The binder covers a patch of a molybdopterin oxidoreductase from Tissierellia where short strands run beside a helix. The middle of the patch offers threonine, serine, proline and methionine side chains, while arginines and lysines put positive charge around the rim.

Target sequence, possibly one domain of the full protein: MGRLEKICILCPIGCNLIIEKDPTSKEGYKVSGNRCNRGFQYAIKEMTNPTRVLTSTVRIKGFSNSMLPVRTDVGIPKNKMLQIMDEIRYLEIETPINAGDIIAKNICNTNANLIATKSIG

Starting minibinder, 85 residues long: DREREFLIINYLMYVLNVAQDVKSKEAAVKIVRYVVSKVKKNLSKEAREVFMEVVKFQIEDLENEPEFKISVEMLRSLLEEVKKL

Predicted structure:
């Protein structure tokens, strides 16, 4: 009921963070389960710096204007969208390719991989 | 030109990727009109099919998340308009 759980990844403790909307709080959220202020700030960042799955196309090497549909395997920071889209413009893949194949690992240092969403033989 | 269609799809996907969090149906309608206009003017039938396929994948990623309801409706409306071209 408006309650979200996340694991804090800032240290080895791995606190289970409980995040609930709280309109009376300055940040708009109540966070519990953190053991330090950095866990609190991590939770707030996750709620206020949204990530998005990116979908796009990449070039296929060869004679045609064919393009391969691609996506990131996890969400990327919204403010990195332009940088990632610029890098995608320079990518080119060769067939055969299978859905799920990694086209670019750790794109723009986001810990996201660009993967094929379709197989092309 | 082959490169032109790729760059246009790349840009349109940037617009749609940024618009995932649209909260206004009015803004969503404007985005659909803009994207459809660019698709109609610039993309061959083959490129439109690839573009629609990528949009369908984006819908699949978002459709089960209540916070993206407006953008999913936007993307579905976009697909219907592109099919009419």
């Amino acid at each position: 009921m408006g309650r979200l759980e996340k694991i804090c990844i800032l240290c080895p403790i791995g606190c289970n963070l409980i995040i609930e909307k709280d309109p009376t709080s300055k940040e708009g959220y109540k966070v519990s389960g953190n053991r330090c202020n950095r866990g609190f700030q991590y939770a707030i960042k996750e709620m206020t710096n949204p990530t998005r799955v990116l979908t796009s196309t990449v070039r296929i090497k060869g004679f045609s204007n064919s393009m391969l549909p691609v996506r990131t395997d996890v969400g990327i920071p919204k403010n990195k969208m332009l940088q990632i889209m610029d890098e995608i413009r320079y990518l080119e893949i060769e067939t055969p390719i299978n859905a799920g194949d990694i086209i670019a690992k750790n794109i723009c240092n986001t810990n996201a991989n660009l993967i094929a969403t379709k197989s092309i033989g | 030109d082959r490169e032109r269609e790729f760059l246009i799809i790349n840009y349109l996907m940037y617009v749609l990727n940024v618009a995932q969090d649209v909260k206004s149906k009015e803004a969503a309608v404007k985005i659909v009109r803009y994207v459809v206009s660019k698709v109609k003017k610039n993309l061959s039938k083959e490129a439109r099919e690839v573009f629609m396929e990528v949009v369908k994948f984006q819908i699949e990623d978002l459709e089960n998340e209540p916070e993206f309801k407006i953008s999913v409706e936007m993307l579905r409306s976009l697909l219907e308009e592109v099919k009419k071209l």

The binder lays its first and third helices across this surface. All structures and outcomes here are computed, and nothing has been measured at the bench. Each round makes one or more replacements in the baseline, the best design so far, and is judged against it.

## Round 1: Glutamates on helix 1

With R2→E/F6→E/N10→E, the design is predicted to bind worse. In the baseline, binder F6 nestles among target T57, V58, R59, M67 and R89, while binder R2 meets target N65 and binder N10 meets target R89. The variant has no reliable docked position. Acids might seem suited to the nearby arginines, but losing the aromatic ring plausibly costs more than charge can repay.

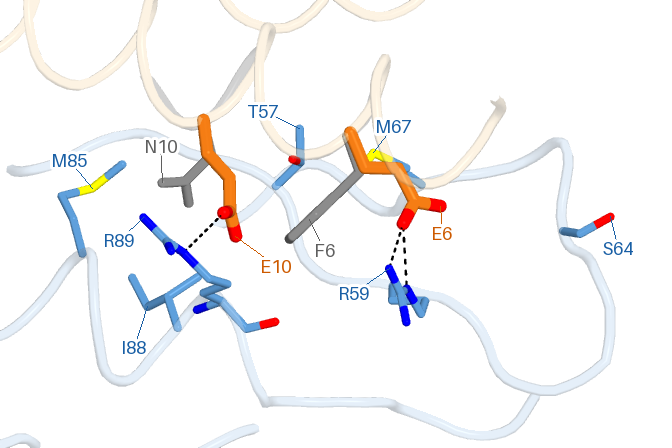
F6→E/N10→E near target T57, R59, M67 and R89, with old side chains gray, new ones orange and target residues blue. In every panel, a dashed line is a polar contact in that particular model; the text follows the consensus of the predictions, so the two can differ.

## Round 2: Tyrosine at 17

N17→Y lowers predicted affinity. The binder's asparagine lies against target L54 and M81 and hydrogen-bonds to the backbone of target T55. Tyrosine keeps the packing and reaches target R52 and K78, but the hydrogen bond disappears and the binder shifts. A compact amide seems to suit this exposed backbone better than a bulky ring.

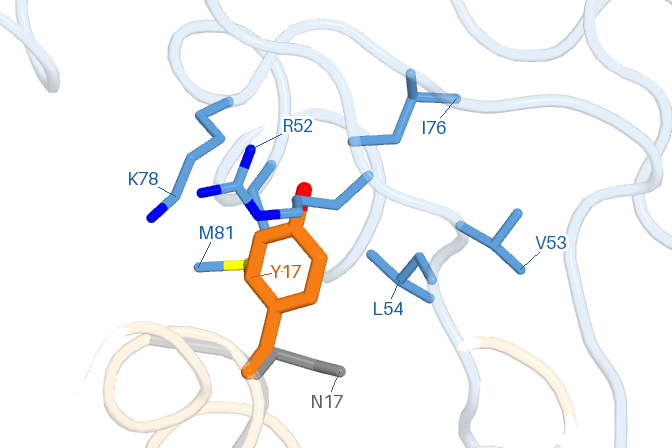
N17→Y among target R52, L54, K78 and M81, with the old binder laid onto the new pose.

## Round 3: Positions 2, 10 and 13

R2→L/N10→E/M13→N underperforms in silico. The original residues touch target N65, R89 and the T55–S56 stretch, respectively, and the variant cannot be placed with confidence. Shortening binder M13 may uncover the target strand, though N10→E, shared with round 1, is also a suspect.

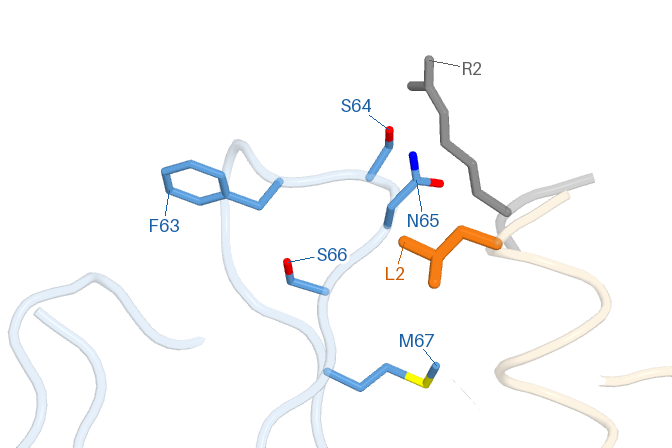
R2→L beside the target segment from F63 to M67.

## Round 4: Proline at 2

R2→P is predicted to bind more tightly, and it enters the baseline. Proline only grazes target N65, where arginine rested more fully. The binder shifts, bringing its N17, V18 and Q20 against target M85, L82 and K78, respectively, while giving up some contact with target R52 and V53. Proline often suits the first turn of a helix, and removing a positive charge near a basic surface may also help.

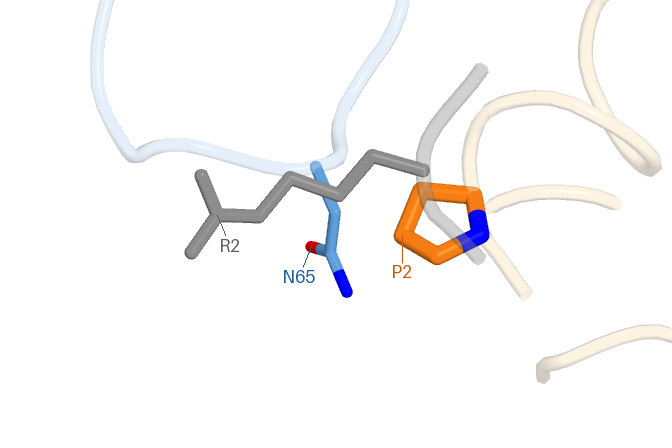
R2→P next to target N65, with the old binder superimposed on the new pose.

## Round 5: Positions 20, 50 and 67

Predicted affinity rises with Q20→I/V50→H/E67→Q, and all three are carried forward. Binder H50 keeps valine's contacts with target M67 and P69, adds target T57 and L68, and hydrogen-bonds to that threonine. Binder Q67 gains a hydrogen bond to target Y42, whereas binder I20 leaves target K78 and only brushes R52 and V53. Histidine's mix of flat surface and polar atoms is an appealing explanation, but the round does not separate the replacements.

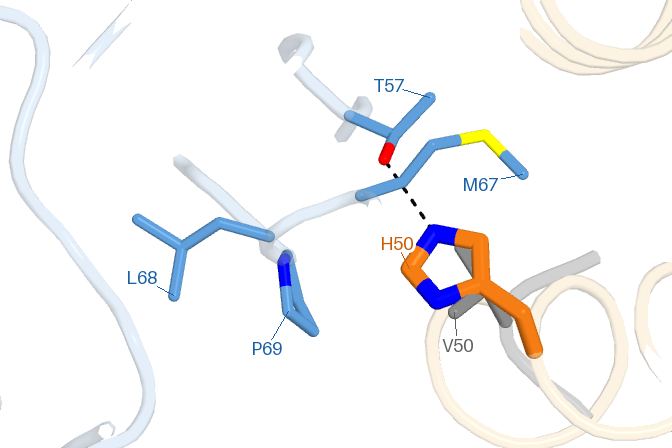
V50→H among target T57, M67, L68 and P69.

## Round 6: Positions 2, 7 and 54

P2→Y/L7→M/V54→M is predicted to bind far more weakly. Each new side chain actually touches more of the target: tyrosine reaches R59, M67 and the S66 backbone, and the methionines settle against R89 and T57. However, binder H50 loses its packing against target T57, and binder D61 its hydrogen bond to target T55. The longer residue at 54 may be crowding its neighbors.

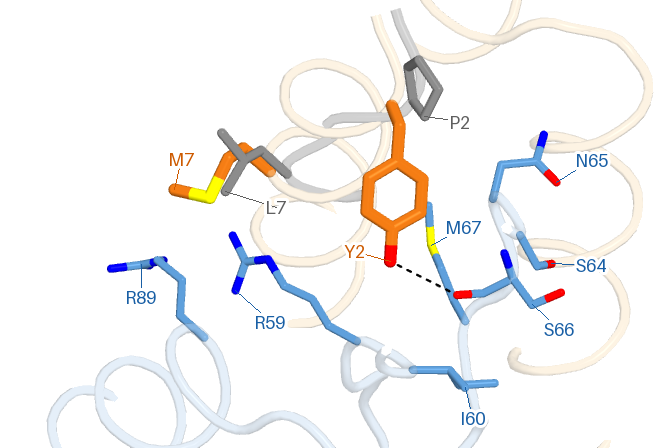
P2→Y/L7→M near target R59, N65, S66, M67 and R89.

## Round 7: Positions 2, 3 and 13

P2→R/E3→K/M13→G is predicted to impair binding severely, and no dependable complex emerges. In the baseline, binder E3 forms a salt bridge with target R59, so lysine probably turns attraction into repulsion. Glycine removes the side chain covering target T55 and S56 and tends to loosen helices. The proline from round 4 is lost as well.

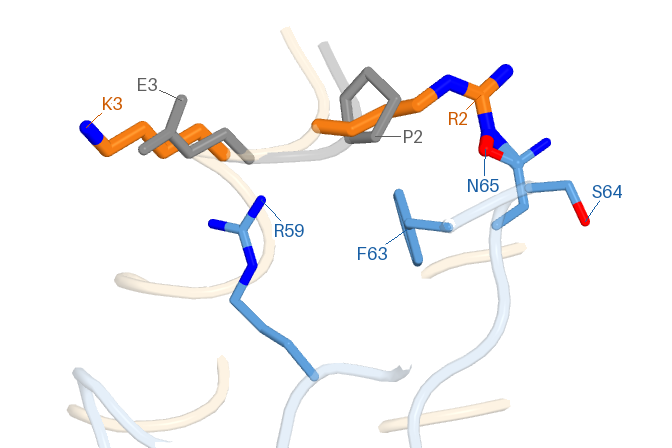
P2→R/E3→K beside target R59, F63, S64 and N65.

## Round 8: Positions 24, 56 and 69

The S24→T/K56→S/K69→R variant is predicted to bind worse. None of these binder positions holds a lasting contact with the target, before or after. Some contacts rearrange elsewhere, and the salt bridge from binder D21 to target R52 is lost, but the local contacts offer no explanation.

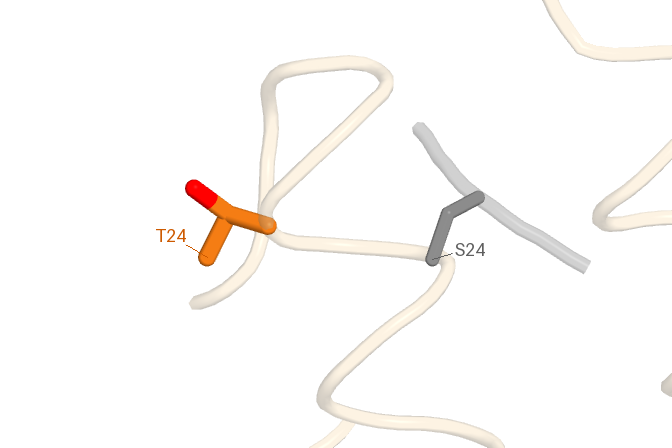
S24→T, with no target residue close enough to draw.

## Round 9: Glutamine at 21

Predicted affinity falls with D21→Q. The binder's aspartate forms salt bridges with target R52 and K78. Glutamine still touches both and hydrogen-bonds to the lysine, but it is neutral. The charge itself appears to matter at this basic edge.

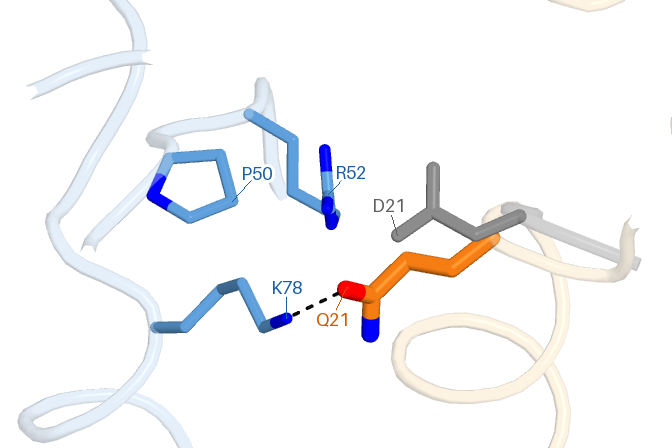
D21→Q with target P50, R52 and K78.

## Round 10: Arginine at 50

H50→R is predicted to bind more weakly. Arginine retains contact with target M67 but gives up T57, L68 and P69, including the hydrogen bond to the threonine. This single replacement suggests that a compact ring fits the site better than a long, positively charged chain.

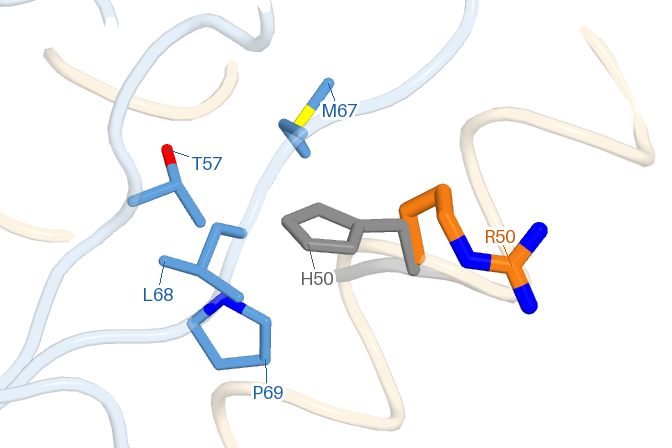
H50→R beside target T57, M67, L68 and P69.

## Round 11: Serine at 57

F57→S sends predicted affinity sharply down. The binder's phenylalanine spreads across target P69, T117 and K118, whereas serine makes only glancing contact with target T55 and T117. Binder H50 also loses its hold on target T57 and L68. The ring probably both buries surface and keeps helix 3 seated.

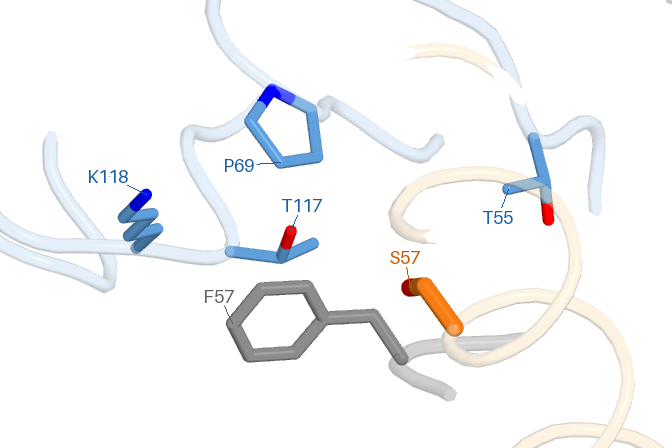
F57→S near target T55, P69, T117 and K118.

## Round 12: Arginine at 69

K69→R leaves predicted binding about the same, and the baseline keeps its lysine. Neither side chain steadily engages the target from this spot on helix 4, and both are positive. The decline in round 8 therefore likely comes from the other replacements or from the combination.

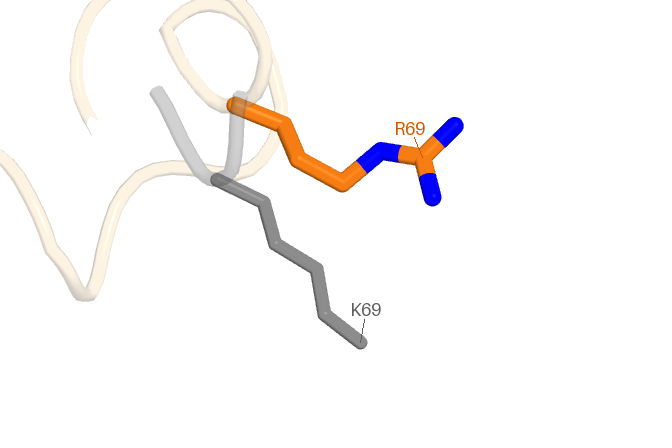
K69→R, with no target residue near enough to be shown.

## Round 13: Positions 6, 46 and 54

F6→V/E46→D/V54→D underperforms badly in silico. No trustworthy binding arrangement is found, so only the old contacts offer clues. Valine is probably too small for the phenylalanine's site around target T57, M67 and R89, and aspartate at 54 would bury a charge against target S56 and P69. Binder E46, which merely skims target N65, is a less likely cause.

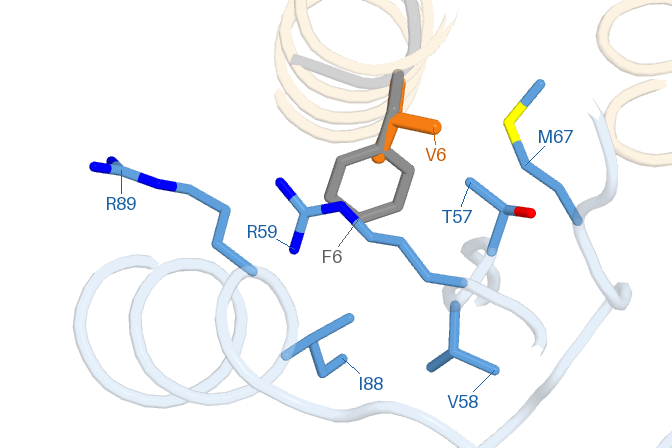
F6→V among target T57, V58, R59, M67 and R89, with the variant laid onto the earlier design's pose.

## Round 14: Along helix 3

With H50→V/V54→M/Q58→H, the design is predicted to bind much worse. Valine at 50 loses the hydrogen bond to target T57 and most of the surrounding contact. Methionine at 54 leaves target P69 for the T55–T57 strand, and histidine at 58 scarcely reaches target T55, where glutamine sat closely. Together they seem to spoil the fit of helix 3.

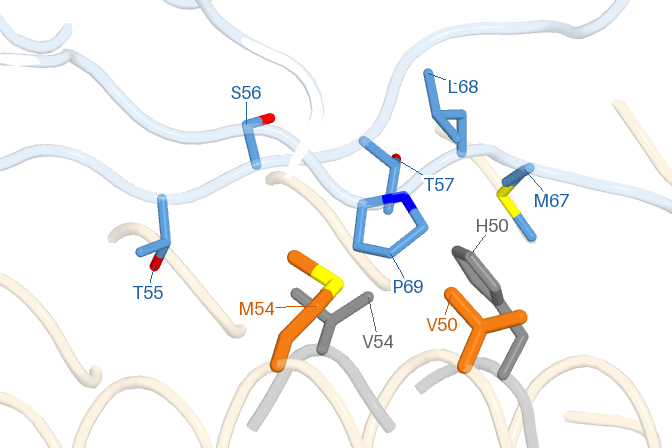
H50→V/V54→M facing target T55, S56, T57, M67 and P69.

## Round 15: Positions 13, 18 and 20

M13→Y/V18→I/I20→W brings a large drop in predicted affinity. Tyrosine covers target S56 and T57 instead of T55 and S56, isoleucine stays at the fringe, and tryptophan gains target P50, R52 and K78. Farther along the helix, binder P2, F6 and N10 lose touch with target S64, T57 and R89, respectively. Added bulk at one end may lever the other out of place.

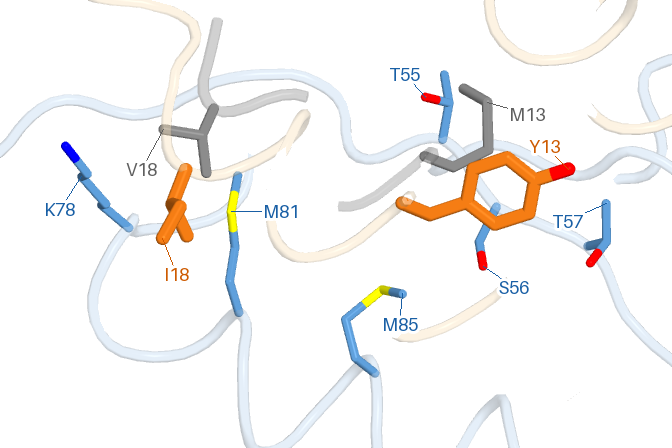
M13→Y/V18→I near target T55, S56, T57, K78 and M81.

## Round 16: Positions 17, 50 and 54

N17→M/H50→Q/V54→L is predicted to bind far more weakly. Methionine keeps target L54 and M81 but, like tyrosine in round 2, lacks the bond to the target's T55 backbone. Glutamine trades histidine's bond to target T57 for backbone bonds to target N65 and M67, while leucine moves from target S56 to T57. The new hydrogen bonds apparently fail to offset the losses.

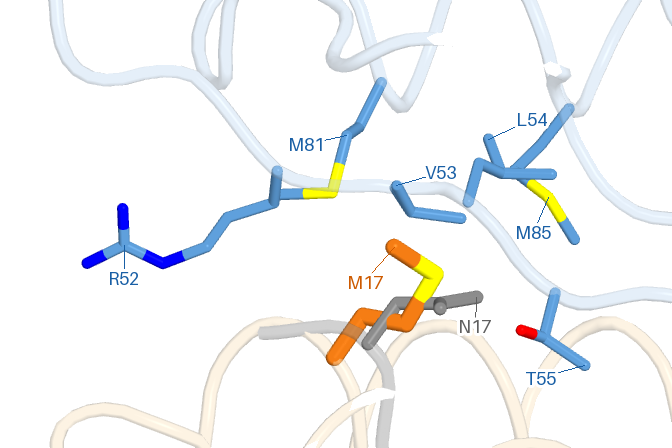
N17→M among target L54, T55, M81 and M85.

## Round 17: Positions 6, 7 and 54

F6→Q/L7→D/V54→Y is predicted to impair binding greatly. Aspartate gains salt bridges to target R59 and R89, and tyrosine bonds to the target's M67 backbone. Glutamine bonds to target R59 too, but drops the ring's contacts with T57, V58 and R89, and binder E3 loses its salt bridge. Extra polar links seem a poor exchange for the original packing.

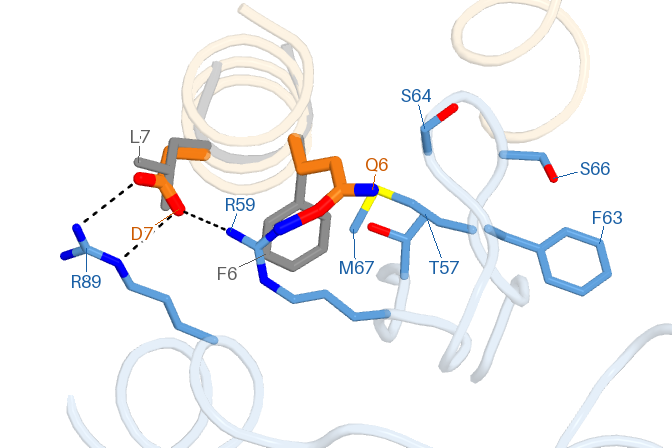
F6→Q/L7→D beside target T57, R59, M67 and R89.

## What the predictions favor

The best design comes from round 5. It carries R2→P/Q20→I/V50→H/E67→Q and is predicted to bind far better than the start, with a confidently modelled interface.

Final sequence: DPEREFLIINYLMYVLNVAIDVKSKEAAVKIVRYVVSKVKKNLSKEAREHFMEVVKFQIEDLENEPQFKISVEMLRSLLEEVKKL

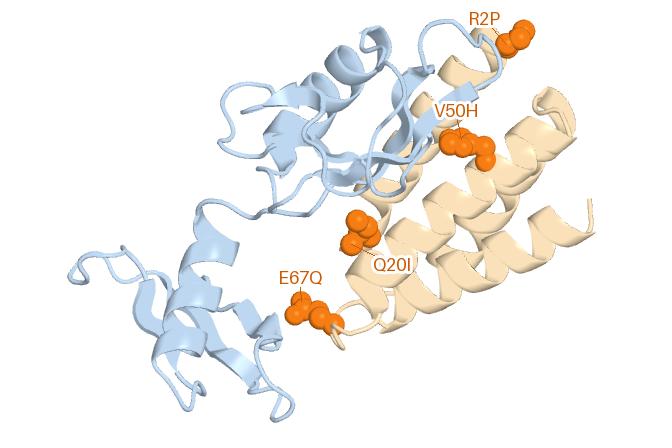
The final complex, with the target pale blue, the binder pale orange and side chains that differ from the start as orange spheres.

The predictions favor a binder with aromatic anchors on both contacting helices: F6 against target T57, M67 and R89, and F57 against target P69, T117 and K118. Along the target's strand, they favor compact hydrogen-bonding residues, with binder N17 reaching the backbone of target T55 and binder H50 reaching target T57. Moderately sized nonpolar side chains, binder M13 and V54, fill the middle. Single replacements support the choices at 17, 50 and 57, while the case for 6, 13 and 54 rests on combined ones.

At the rim, the favored design answers positive charge with acids. Binder D21 pairs with target R52 and K78, and binder E3, E53 and D61 pair with target R59, K118 and R71, respectively. Proline is preferred over arginine at binder position 2.

The predictions argue against shrinking the aromatic anchors, neutralizing binder D21, placing charge in the packed center, or enlarging binder positions 13, 17 and 54. On this surface, a new contact seldom seems to repay the disturbance of a close existing fit.